# A Nanobody Interface on a TetR C-Terminal Domain

The most distinctive feature of this site is a phenylalanine at the end of a target helix, beside a short loop rich in glycine and proline. Around it lie tyrosines, arginines and acidic residues, so a binder meets a greasy centre with a strongly charged rim. The target is a tetracycline repressor TetR C-terminal domain-containing protein from Pseudonocardiaceae, and the binder is a nanobody. All structures and outcomes here are computed predictions; none has been tested by experiment.

Target sequence: MKPGSDPVSPELREGIALLAAYLLSSGRRLLEETPGYALYRLLEGARRALELLETAGEATPDLVAVRSQLDGVVFGPPADRDFATLLDNLCAGLVTALTQPDTAAEPAP

Starting nanobody: QVQLVESGGGLVQAGGSLRLSCAASGFTSPPFKPAWYRQAPGKEREWVAAILWDGGDTKYADSVKGRFTISRDNAKNTVYLQMNSLKPEDTAVYYCYVLSNGDYWGQGTQVTVSA

A model of the two together, with the target as the first chain:
Amino acid sequence: MKPGSDPVSPELREGIALLAAYLLSSGRRLLEETPGYALYRLLEGARRALELLETAGEATPDLVAVRSQLDGVVFGPPADRDFATLLDNLCAGLVTALTQPDTAAEPAP
Amino acid sequence: QVQLVESGGGLVQAGGSLRLSCAASGFTSPPFKPAWYRQAPGKEREWVAAILWDGGDTKYADSVKGRFTISRDNAKNTVYLQMNSLKPEDTAVYYCYVLSNGDYWGQGTQVTVSA
Repeated sequence: MKPGSDPVSPELREGIALLAAYLLSSGRRLLEETPGYALYRLLEGARRALELLETAGEATPDLVAVRSQLDGVVFGPPADRDFATLLDNLCAGLVTALTQPDTAAEPAP
Repeated sequence: QVQLVESGGGLVQAGGSLRLSCAASGFTSPPFKPAWYRQAPGKEREWVAAILWDGGDTKYADSVKGRFTISRDNAKNTVYLQMNSLKPEDTAVYYCYVLSNGDYWGQGTQVTVSA
């Protein structure tokens, strides 16, 4: 018998596998679709990744804010929008969230 | 030549149910994100529900969670909004929206919920 257990919950493991399936199927469809559609598939992929972190209890408030912005783009009303600026702002927000010092972080010895 | 044909609106008493339909045609690829929006008199248009065409993930406005269900029938290229436990504040014009290679709106269907 194999000893031990996985540290990742069954729910998180399934969520990551479903995200991979979504990305592979999206890539396959892009070979046959016009260019404007690809943007929303990628935005939804990013949204799902951040949602998995939230479900796992691992998302910081800054990451939740980026996911909330993605909800607005993916599910919300269509708007006349500059997608280049939108993507630049989303990327900057994500980089900031990932590189800010955690006020609760303990330095490693 | 994208066309969205809405149906199913009407007058209903509070606590009742209606099912809206939005039949879509003329798309060259599957829609990405069908959705329903509504606009009450004197208010801004607000998002109600959306469904991703692939995978069927759904999201709802807080005001309708547990009462409304969005669904799709890919064979008919049709999106539905099942509205249960209707309240007078649900009174609005309901608009079908589809994202594909462009933004497409239906003309709207009136839903009126009497007290």

Numbering is sequential along each chain, not an antibody scheme. The phenylalanine is target Phe75. In the starting model, binder Lys33, Trp47, Ala50 and Lys59 all contact it. Binder Phe32 lies against target Tyr37, Tyr40, Arg41 and Glu44, while Asp54 and Asp57 form salt bridges with target arginines. Each variant is compared with the parent, meaning the best design so far.

## CDR1 and its CDR2 neighbours

The first variant combines proline 30 to aspartate in CDR1 with glycine 55 to leucine in CDR2. Pro30 makes a backbone hydrogen bond to target Tyr37; Gly55 has no steady contact. In terms of binding the target, the pair is predicted to be about on par with the parent, which stays unchanged. Asp30 now rests against target Arg29 and Leu55 against Arg48, but Asp54 loses its packing on Arg29, so gains and losses may roughly cancel.

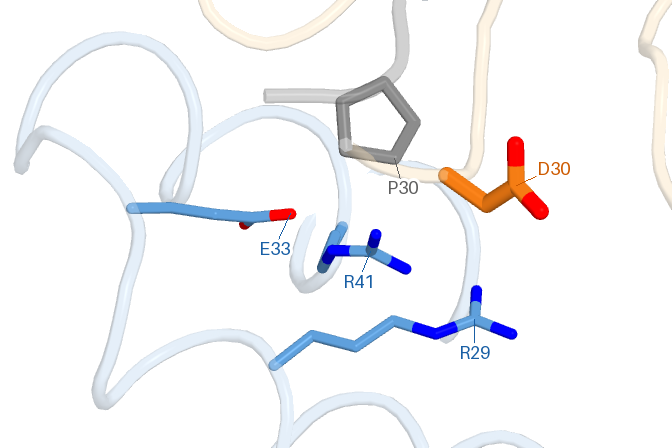
Proline 30 to aspartate near target Arg29, Glu33 and Arg41, with the old side chain gray, the new one orange and the target blue. Only one of the repeated predictions is pictured each time, with dashes for its possible hydrogen bonds; the text goes by what most predictions agree on, which may be fewer bonds.

The next variant joins proline 30 to tryptophan, phenylalanine 32 to isoleucine and tyrosine 97 to threonine. Pro30 and Phe32 both make backbone hydrogen bonds to target Tyr37, Phe32 also covers Tyr40, Arg41 and Glu44, and Tyr97 in CDR3 leans on Pro78. With these changes, the binder is predicted to bind less readily, and none is kept. The model gives no dependable placement, so new contacts cannot be read. Losing two aromatic side chains may contribute, but the three effects are not separated.

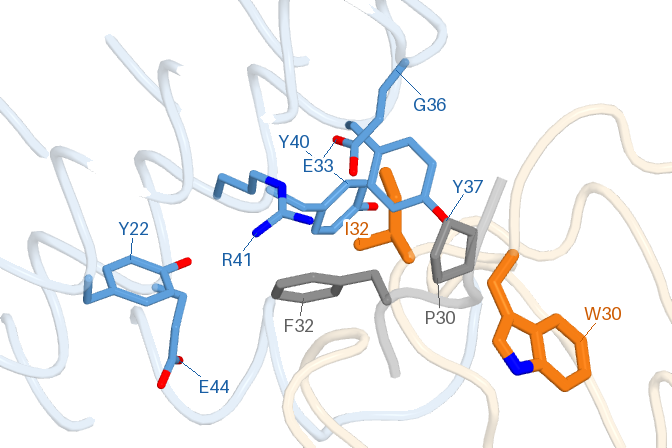
Proline 30 to tryptophan and phenylalanine 32 to isoleucine, near target Tyr37, Tyr40, Arg41 and Glu44.

Phenylalanine 32 to isoleucine returns, now with aspartate 57 to tyrosine. Asp57, in CDR2, forms a salt bridge with target Arg48, though it also sits near the like-charged Glu44. With both introduced, the predicted affinity falls, and the parent stands. Again the complex is not modelled reliably. Tyrosine cannot replace aspartate's negative charge beside Arg48, a plausible cost that this pair cannot isolate.

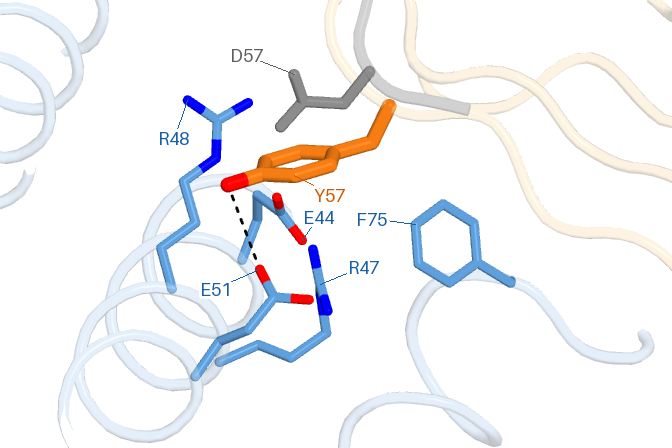
Aspartate 57 to tyrosine, near target Glu44, Arg47, Arg48, Glu51 and Phe75.

## The CDR2 tip and CDR3

Aspartate 54 to phenylalanine is tested alone. Asp54 forms salt bridges with target Arg29 and Arg41. In the modelled complex, this variant binds about as favorably as the parent, so the aspartate stays. Phe54 settles on target Tyr22 and makes a backbone hydrogen bond to Arg48, while Asp57 loses its salt bridge with Arg48. New aromatic contact probably offsets lost charge pairing.

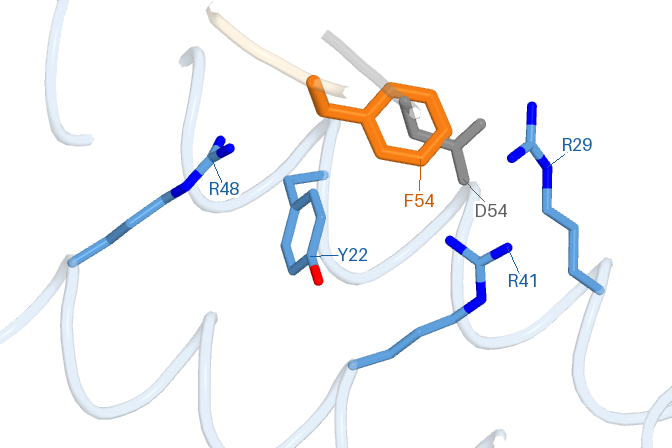
Aspartate 54 to phenylalanine, near target Tyr22, Arg29, Arg41 and Arg48.

In CDR3, aspartate 103 to isoleucine is also a single change. Asp103 packs against target Pro78. The computed verdict is detrimental, and Asp103 remains. No trustworthy pose shows what Ile103 does. Contact with a proline alone would not obviously favor aspartate over isoleucine, so the starting contacts leave the result unexplained.

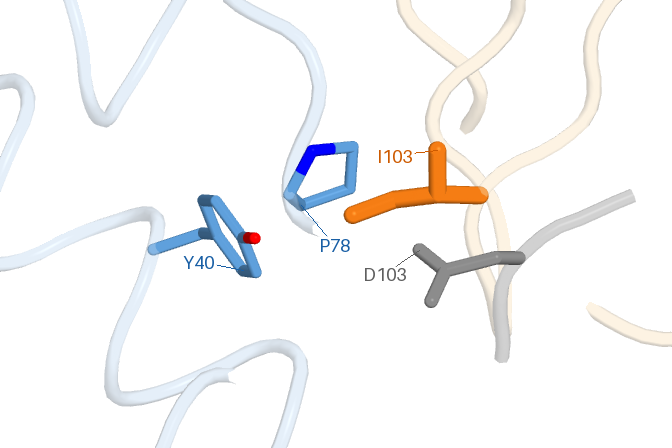
Aspartate 103 to isoleucine, near target Tyr40 and Pro78.

Leucine 99 to tyrosine alters another CDR3 residue, one that lies on target Tyr40. In terms of binding, the variant is predicted to be roughly equal to the parent, and it is not adopted. Tyr99 reaches both Tyr37 and Tyr40, but Asp54 loses its packing and salt bridge with Arg29; the extra aromatic contact may simply be paid for there.

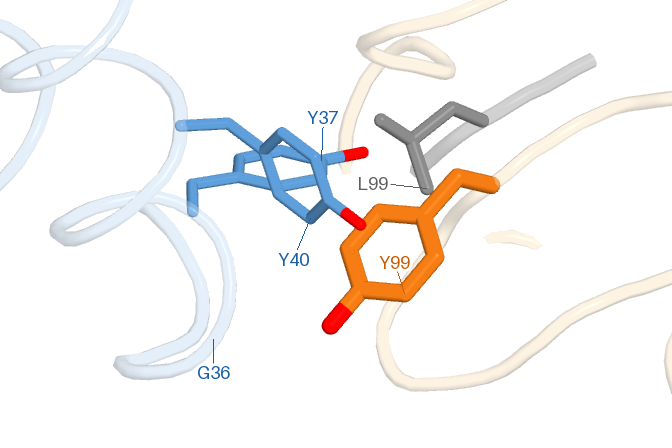
Leucine 99 to tyrosine, near target Gly36, Tyr37 and Tyr40.

Two earlier changes now meet: aspartate 54 to phenylalanine and glycine 55 to leucine. As before, Asp54 pairs with Arg29 and Arg41, and Gly55 touches nothing steadily. Carrying both, the binder is predicted to bind far more readily, and the pair enters the parent. The pose shifts. Phe54 spreads over target Tyr22, Tyr37, Tyr40, Arg41 and Glu44, and Leu55 meets Tyr22, Glu44 and Arg48. Since Phe54 alone makes little difference, the gain probably depends on Leu55 or on the two together.

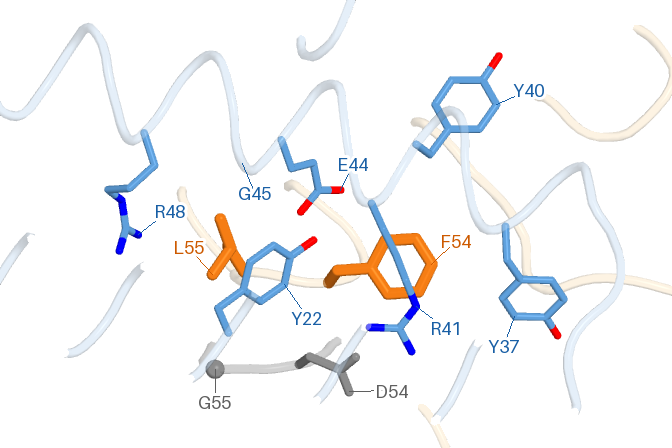
Aspartate 54 to phenylalanine and glycine 55 to leucine, near target Tyr22, Tyr37, Tyr40, Arg41, Glu44 and Arg48.

## The charged rim around Phe75

The next variant combines proline 30 to aspartate, proline 34 to lysine and lysine 59 to arginine. In this parent, Pro30 packs on target Tyr37, Pro34 has no steady contact, and Lys59 forms a salt bridge with Asp71 while touching Phe75. With all three introduced, the predicted affinity rises, and all three are carried forward. Asp30 gains a salt bridge with Arg29, and Arg59 pairs with both Glu51 and Asp71. Lys34 still touches nothing steadily. Better charge matching is the likely theme, though the shares are unknown.

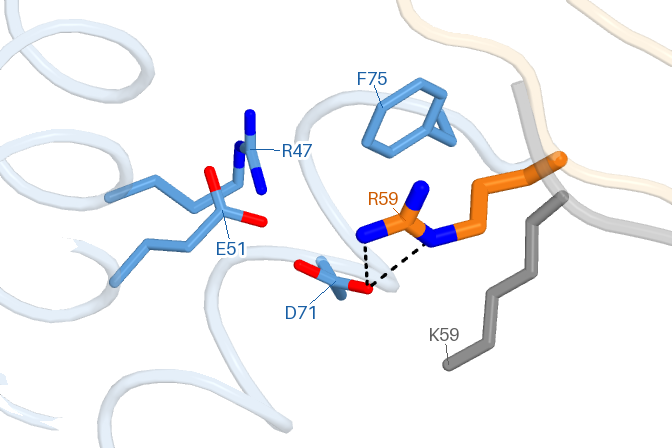
Lysine 59 to arginine, near target Arg47, Glu51, Asp71 and Phe75.

Phenylalanine 54 to asparagine is paired with asparagine 101 to leucine. Phe54 now lies on target Ala21 and Tyr22; Asn101, in CDR3, hydrogen-bonds to Thr34 and contacts Glu33. In the modelled complex, this variant binds far less favorably than the parent, which is retained. Asn54 makes only slight contact with Tyr22 and Arg48, and Leu101 moves to Tyr37 without the hydrogen bonds. Lost hydrophobic surface and lost polar contacts both fit the result.

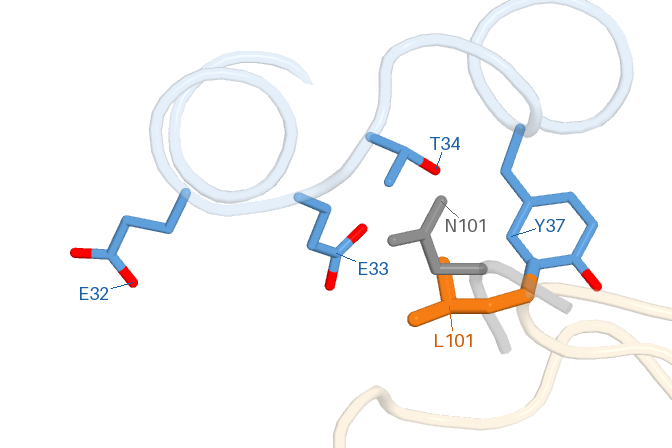
Asparagine 101 to leucine, near target Glu32, Glu33, Thr34 and Tyr37.

Leucine 52 to glutamate comes with leucine 99 to lysine and glycine 102 to phenylalanine. Leu52 packs on target Glu44, Val74 and Phe75, Leu99 on Tyr37 and Tyr40, and Gly102 only grazes Tyr37. The computed verdict is strongly detrimental; nothing is kept. Glu52 pairs with Arg48 but faces the like charge of Glu44 and leaves Val74 and Phe75. Lys99 keeps both tyrosine contacts, and Phe102 finds no steady one. A charge in a greasy spot is a reasonable suspect, not an isolated cause.

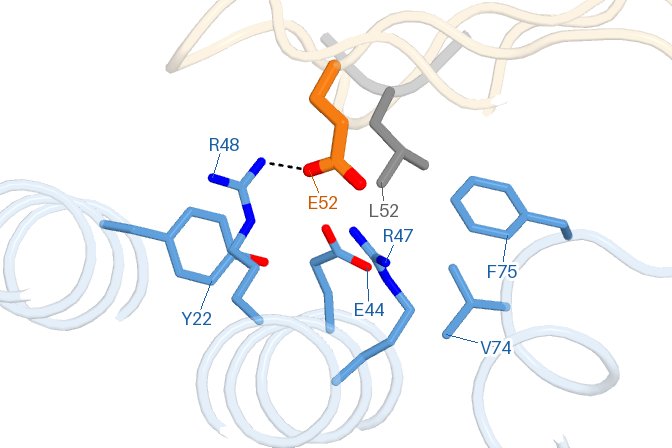
Leucine 52 to glutamate, near target Glu44, Arg47, Arg48, Val74 and Phe75.

Leucine 52 to phenylalanine joins threonine 58 to leucine and arginine 59 to valine. Leu52 and Arg59 hold the contacts already described, while Thr58 brushes Phe75. In terms of binding, the trio is predicted to be far inferior to the parent, which does not change. Phe52 touches the same three residues as leucine, Leu58 touches nothing steadily, and Val59 keeps only Phe75. Loss of the salt bridges to Glu51 and Asp71 is the clearest change in chemistry.

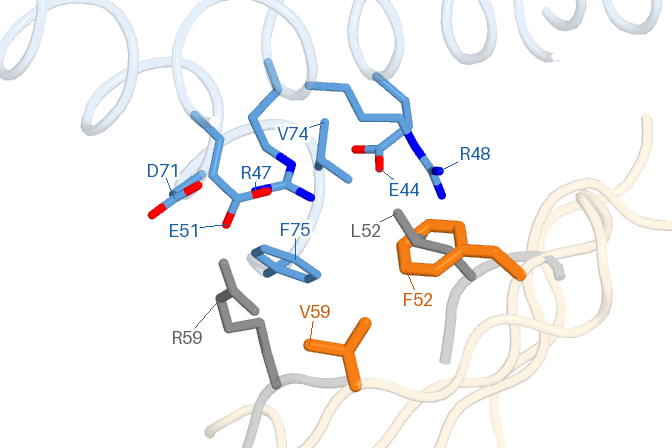
Leucine 52 to phenylalanine and arginine 59 to valine, near target Glu44, Glu51, Asp71, Val74 and Phe75.

Aspartate 30 to asparagine, lysine 33 to arginine and aspartate 57 to tyrosine are tried together. Asp30 pairs with Arg29, Lys33 hydrogen-bonds to the backbone of Val74 and Gly76, and Asp57 bridges Arg47 and Arg48. The binder is now predicted to bind far less readily, and the parent holds. Arg33 keeps its hydrogen bonds and adds packing on Val74 and Phe75, but Asn30 and Tyr57 lose their salt bridges. Removing two negative charges opposite arginines probably hurts.

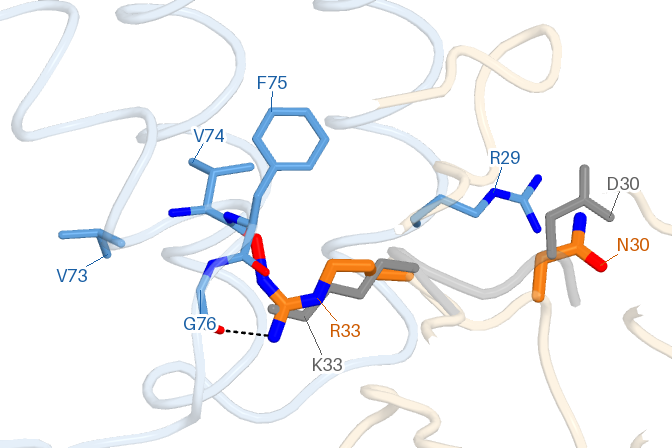
Aspartate 30 to asparagine and lysine 33 to arginine, near target Arg29, Val73, Val74, Phe75 and Gly76.

## Returning to CDR1, the CDR2 tip and the rim

Aspartate 30 to phenylalanine, leucine 55 to glutamine and arginine 59 to lysine follow. Asp30 and Arg59 hold their salt bridges; Leu55 packs on target Leu18. With these changes, the predicted affinity falls, and none is adopted. Phe30 still covers Arg29 without pairing its charge, Gln55 adds a hydrogen bond to Arg48, and Lys59 keeps Asp71 but loses Glu51. Weaker charge pairing is a likely contributor.

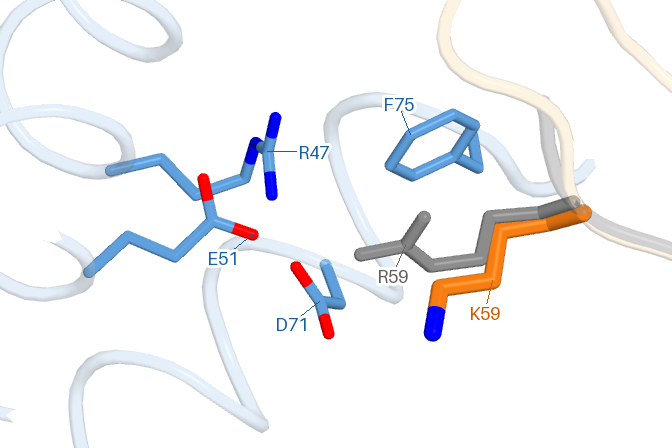
Arginine 59 to lysine, near target Arg47, Glu51, Asp71 and Phe75.

Phenylalanine 32 to tyrosine is combined with arginine 59 to leucine and aspartate 103 to glutamate. Phe32 packs on target Tyr40, Arg41, Glu44 and Val74, Arg59 bridges Glu51 and Asp71, and Asp103 hydrogen-bonds to Tyr37. In the modelled complex, the variant binds less favorably than the parent, which stays. Tyr32 gains hydrogen bonds but leaves Val74, Leu59 retains only Phe75, and Glu103 moves to Pro78. The uncharged Leu59 may account for part of the loss.

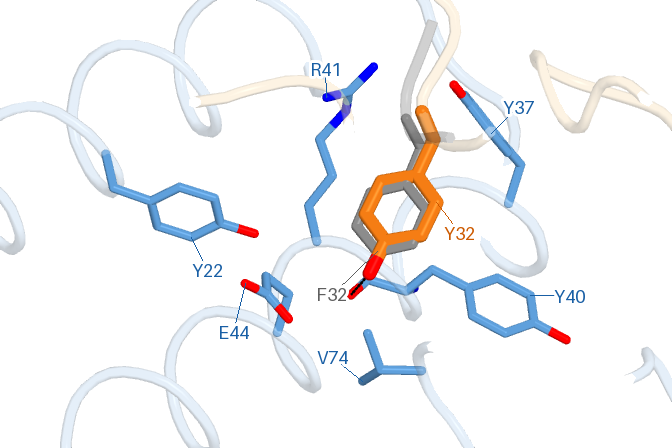
Phenylalanine 32 to tyrosine, near target Tyr37, Tyr40, Arg41, Glu44 and Val74.

Phenylalanine 54 to valine is paired with threonine 58 to tryptophan. Phe54 packs on target Ala21 and Tyr22, and Thr58 lightly touches Phe75. The computed verdict is detrimental, so both residues stay. Val54 keeps Tyr22 but not Ala21, and even the large Trp58 gains little contact. The smaller side chain at 54 probably covers less greasy surface.

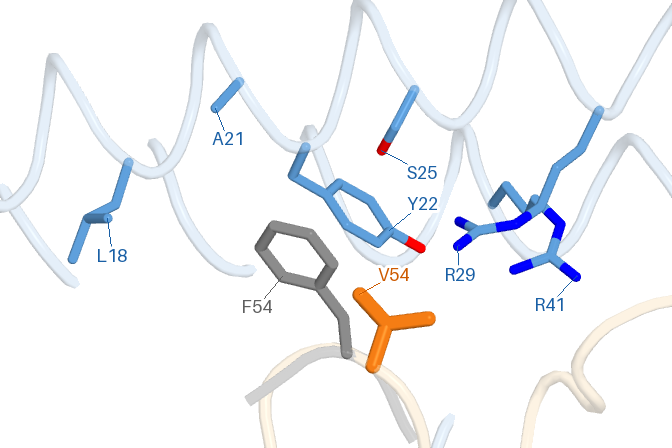
Phenylalanine 54 to valine, near target Leu18, Ala21, Tyr22 and Ser25.

Aspartate 30 to proline, phenylalanine 54 to aspartate and arginine 59 to lysine change three established contacts: the Arg29 salt bridge, the Ala21 and Tyr22 packing, and the Glu51 and Asp71 pair. In terms of binding, the variant is predicted to be inferior to the parent, and it is set aside. Pro30 still packs on Arg29, Asp54 keeps only Tyr22, and Lys59 again loses Glu51. Reduced charge pairing and hydrophobic cover both fit.

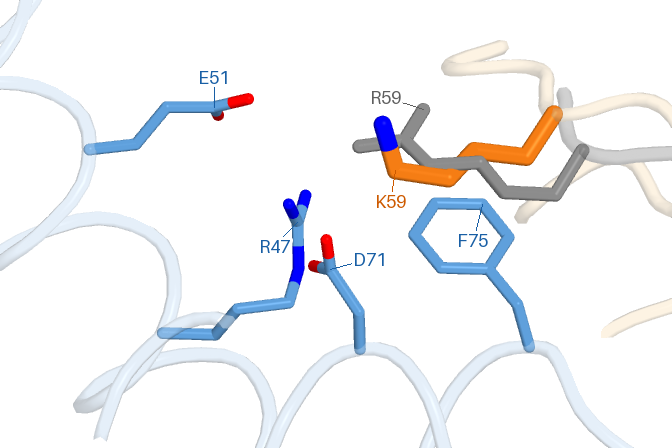
Arginine 59 to lysine, here alongside changes at 30 and 54, near target Arg47, Glu51, Asp71 and Phe75.

Phenylalanine 32 to arginine accompanies arginine 59 to aspartate. Phe32 spans Tyr40, Arg41, Glu44 and Val74; Arg59 bridges Glu51 and Asp71. With both, the binder is predicted to bind far less readily, and neither is kept. Arg32 contacts only the like-charged Arg41, and Asp59 sits near the like-charged Asp71. Repulsion at both places is a likely reason.

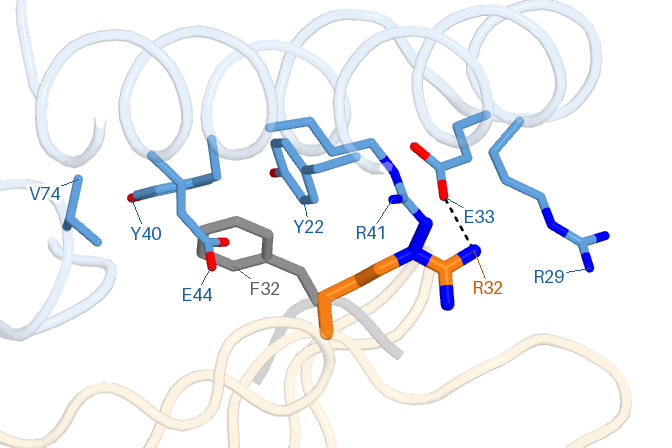
Phenylalanine 32 to arginine, near target Arg29, Tyr40, Arg41, Glu44 and Val74.

Leucine 55 to valine is a single change at the CDR2 tip, where Leu55 packs on target Leu18. With it introduced, the predicted affinity rises, and Val55 joins the parent. Val55 itself only skims Arg48, but neighbouring Trp53 gains Ser26 and Arg41, and Phe54 gains Leu18. The smaller side chain may let its neighbours make better contact.

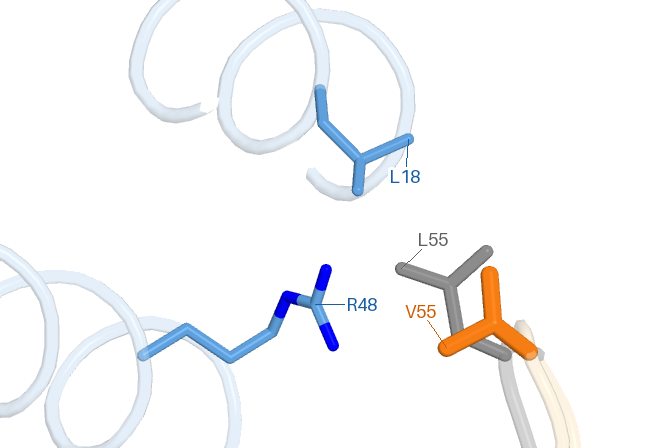
Leucine 55 to valine, near target Leu18 and Arg48.

Aspartate 103 to glycine, also alone, removes a side chain that hydrogen-bonds to target Tyr37 and forms a salt bridge with Arg81. In the modelled complex, this variant binds far less favorably than the parent, so Asp103 stays. Gly103 has no steady contact, and Lys33 and Trp47 lose some of theirs. Glycine has no side chain to replace the lost charge and hydrogen bond, which probably explains much of the drop.

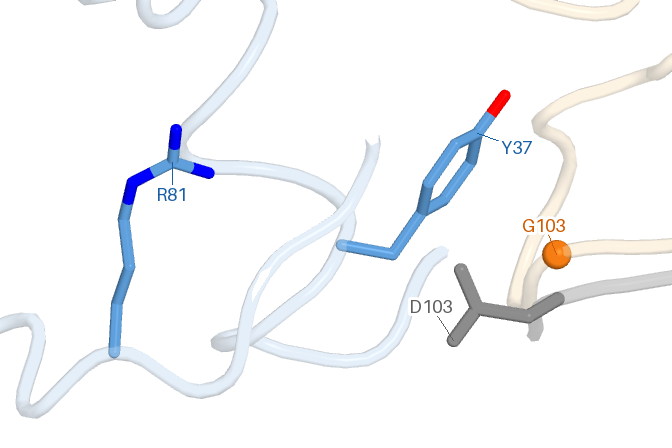
Aspartate 103 to glycine, near target Tyr37 and Arg81.

## The final complex

The best design overall is the parent carrying Asp30, Lys34, Phe54, Val55 and Arg59, predicted to bind far better than the starting nanobody.

Final nanobody: QVQLVESGGGLVQAGGSLRLSCAASGFTSDPFKKAWYRQAPGKEREWVAAILWFVGDTRYADSVKGRFTISRDNAKNTVYLQMNSLKPEDTAVYYCYVLSNGDYWGQGTQVTVSA

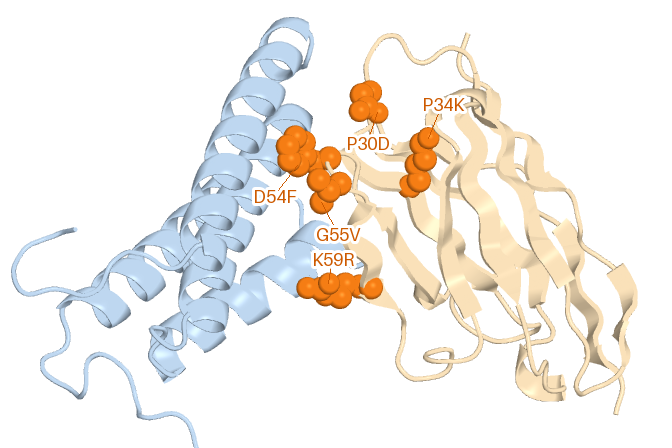
The whole final complex, with the target pale blue, the binder pale orange and side chains that differ from the start as orange spheres.

## What this target wants from a binder

The predictions favor a greasy centre framed by matched charges. Around Phe75 and Val74, position 52 appears to suit leucine; the variants with glutamate or phenylalanine there fare far worse, though always with other changes. Position 54 favors a large aromatic over target Leu18, Ala21 and Tyr22, but only with a suitable neighbour: phenylalanine alone brings no clear gain in the starting design. At 55, valine is favored over leucine, a comparison made in isolation.

On the rim, negative charge suits positions 30 and 57, facing Arg29 and the Arg47 and Arg48 pair, while arginine at 59 suits Glu51 and Asp71. Every replacement of these charges in the improved parent is predicted to weaken binding, but always in combination. The support is firmer for aspartate at 103, where isoleucine and glycine each lose ground alone. Phenylalanine at 32 and asparagine at 101 also look worth keeping, with the same caution about combined changes. Position 99 seems more tolerant, since tyrosine there is about neutral.

What to avoid, on these predictions, is a charge placed beside its like, a polar or shortened side chain at 54, and the loss of a salt bridge without new contact to pay for it.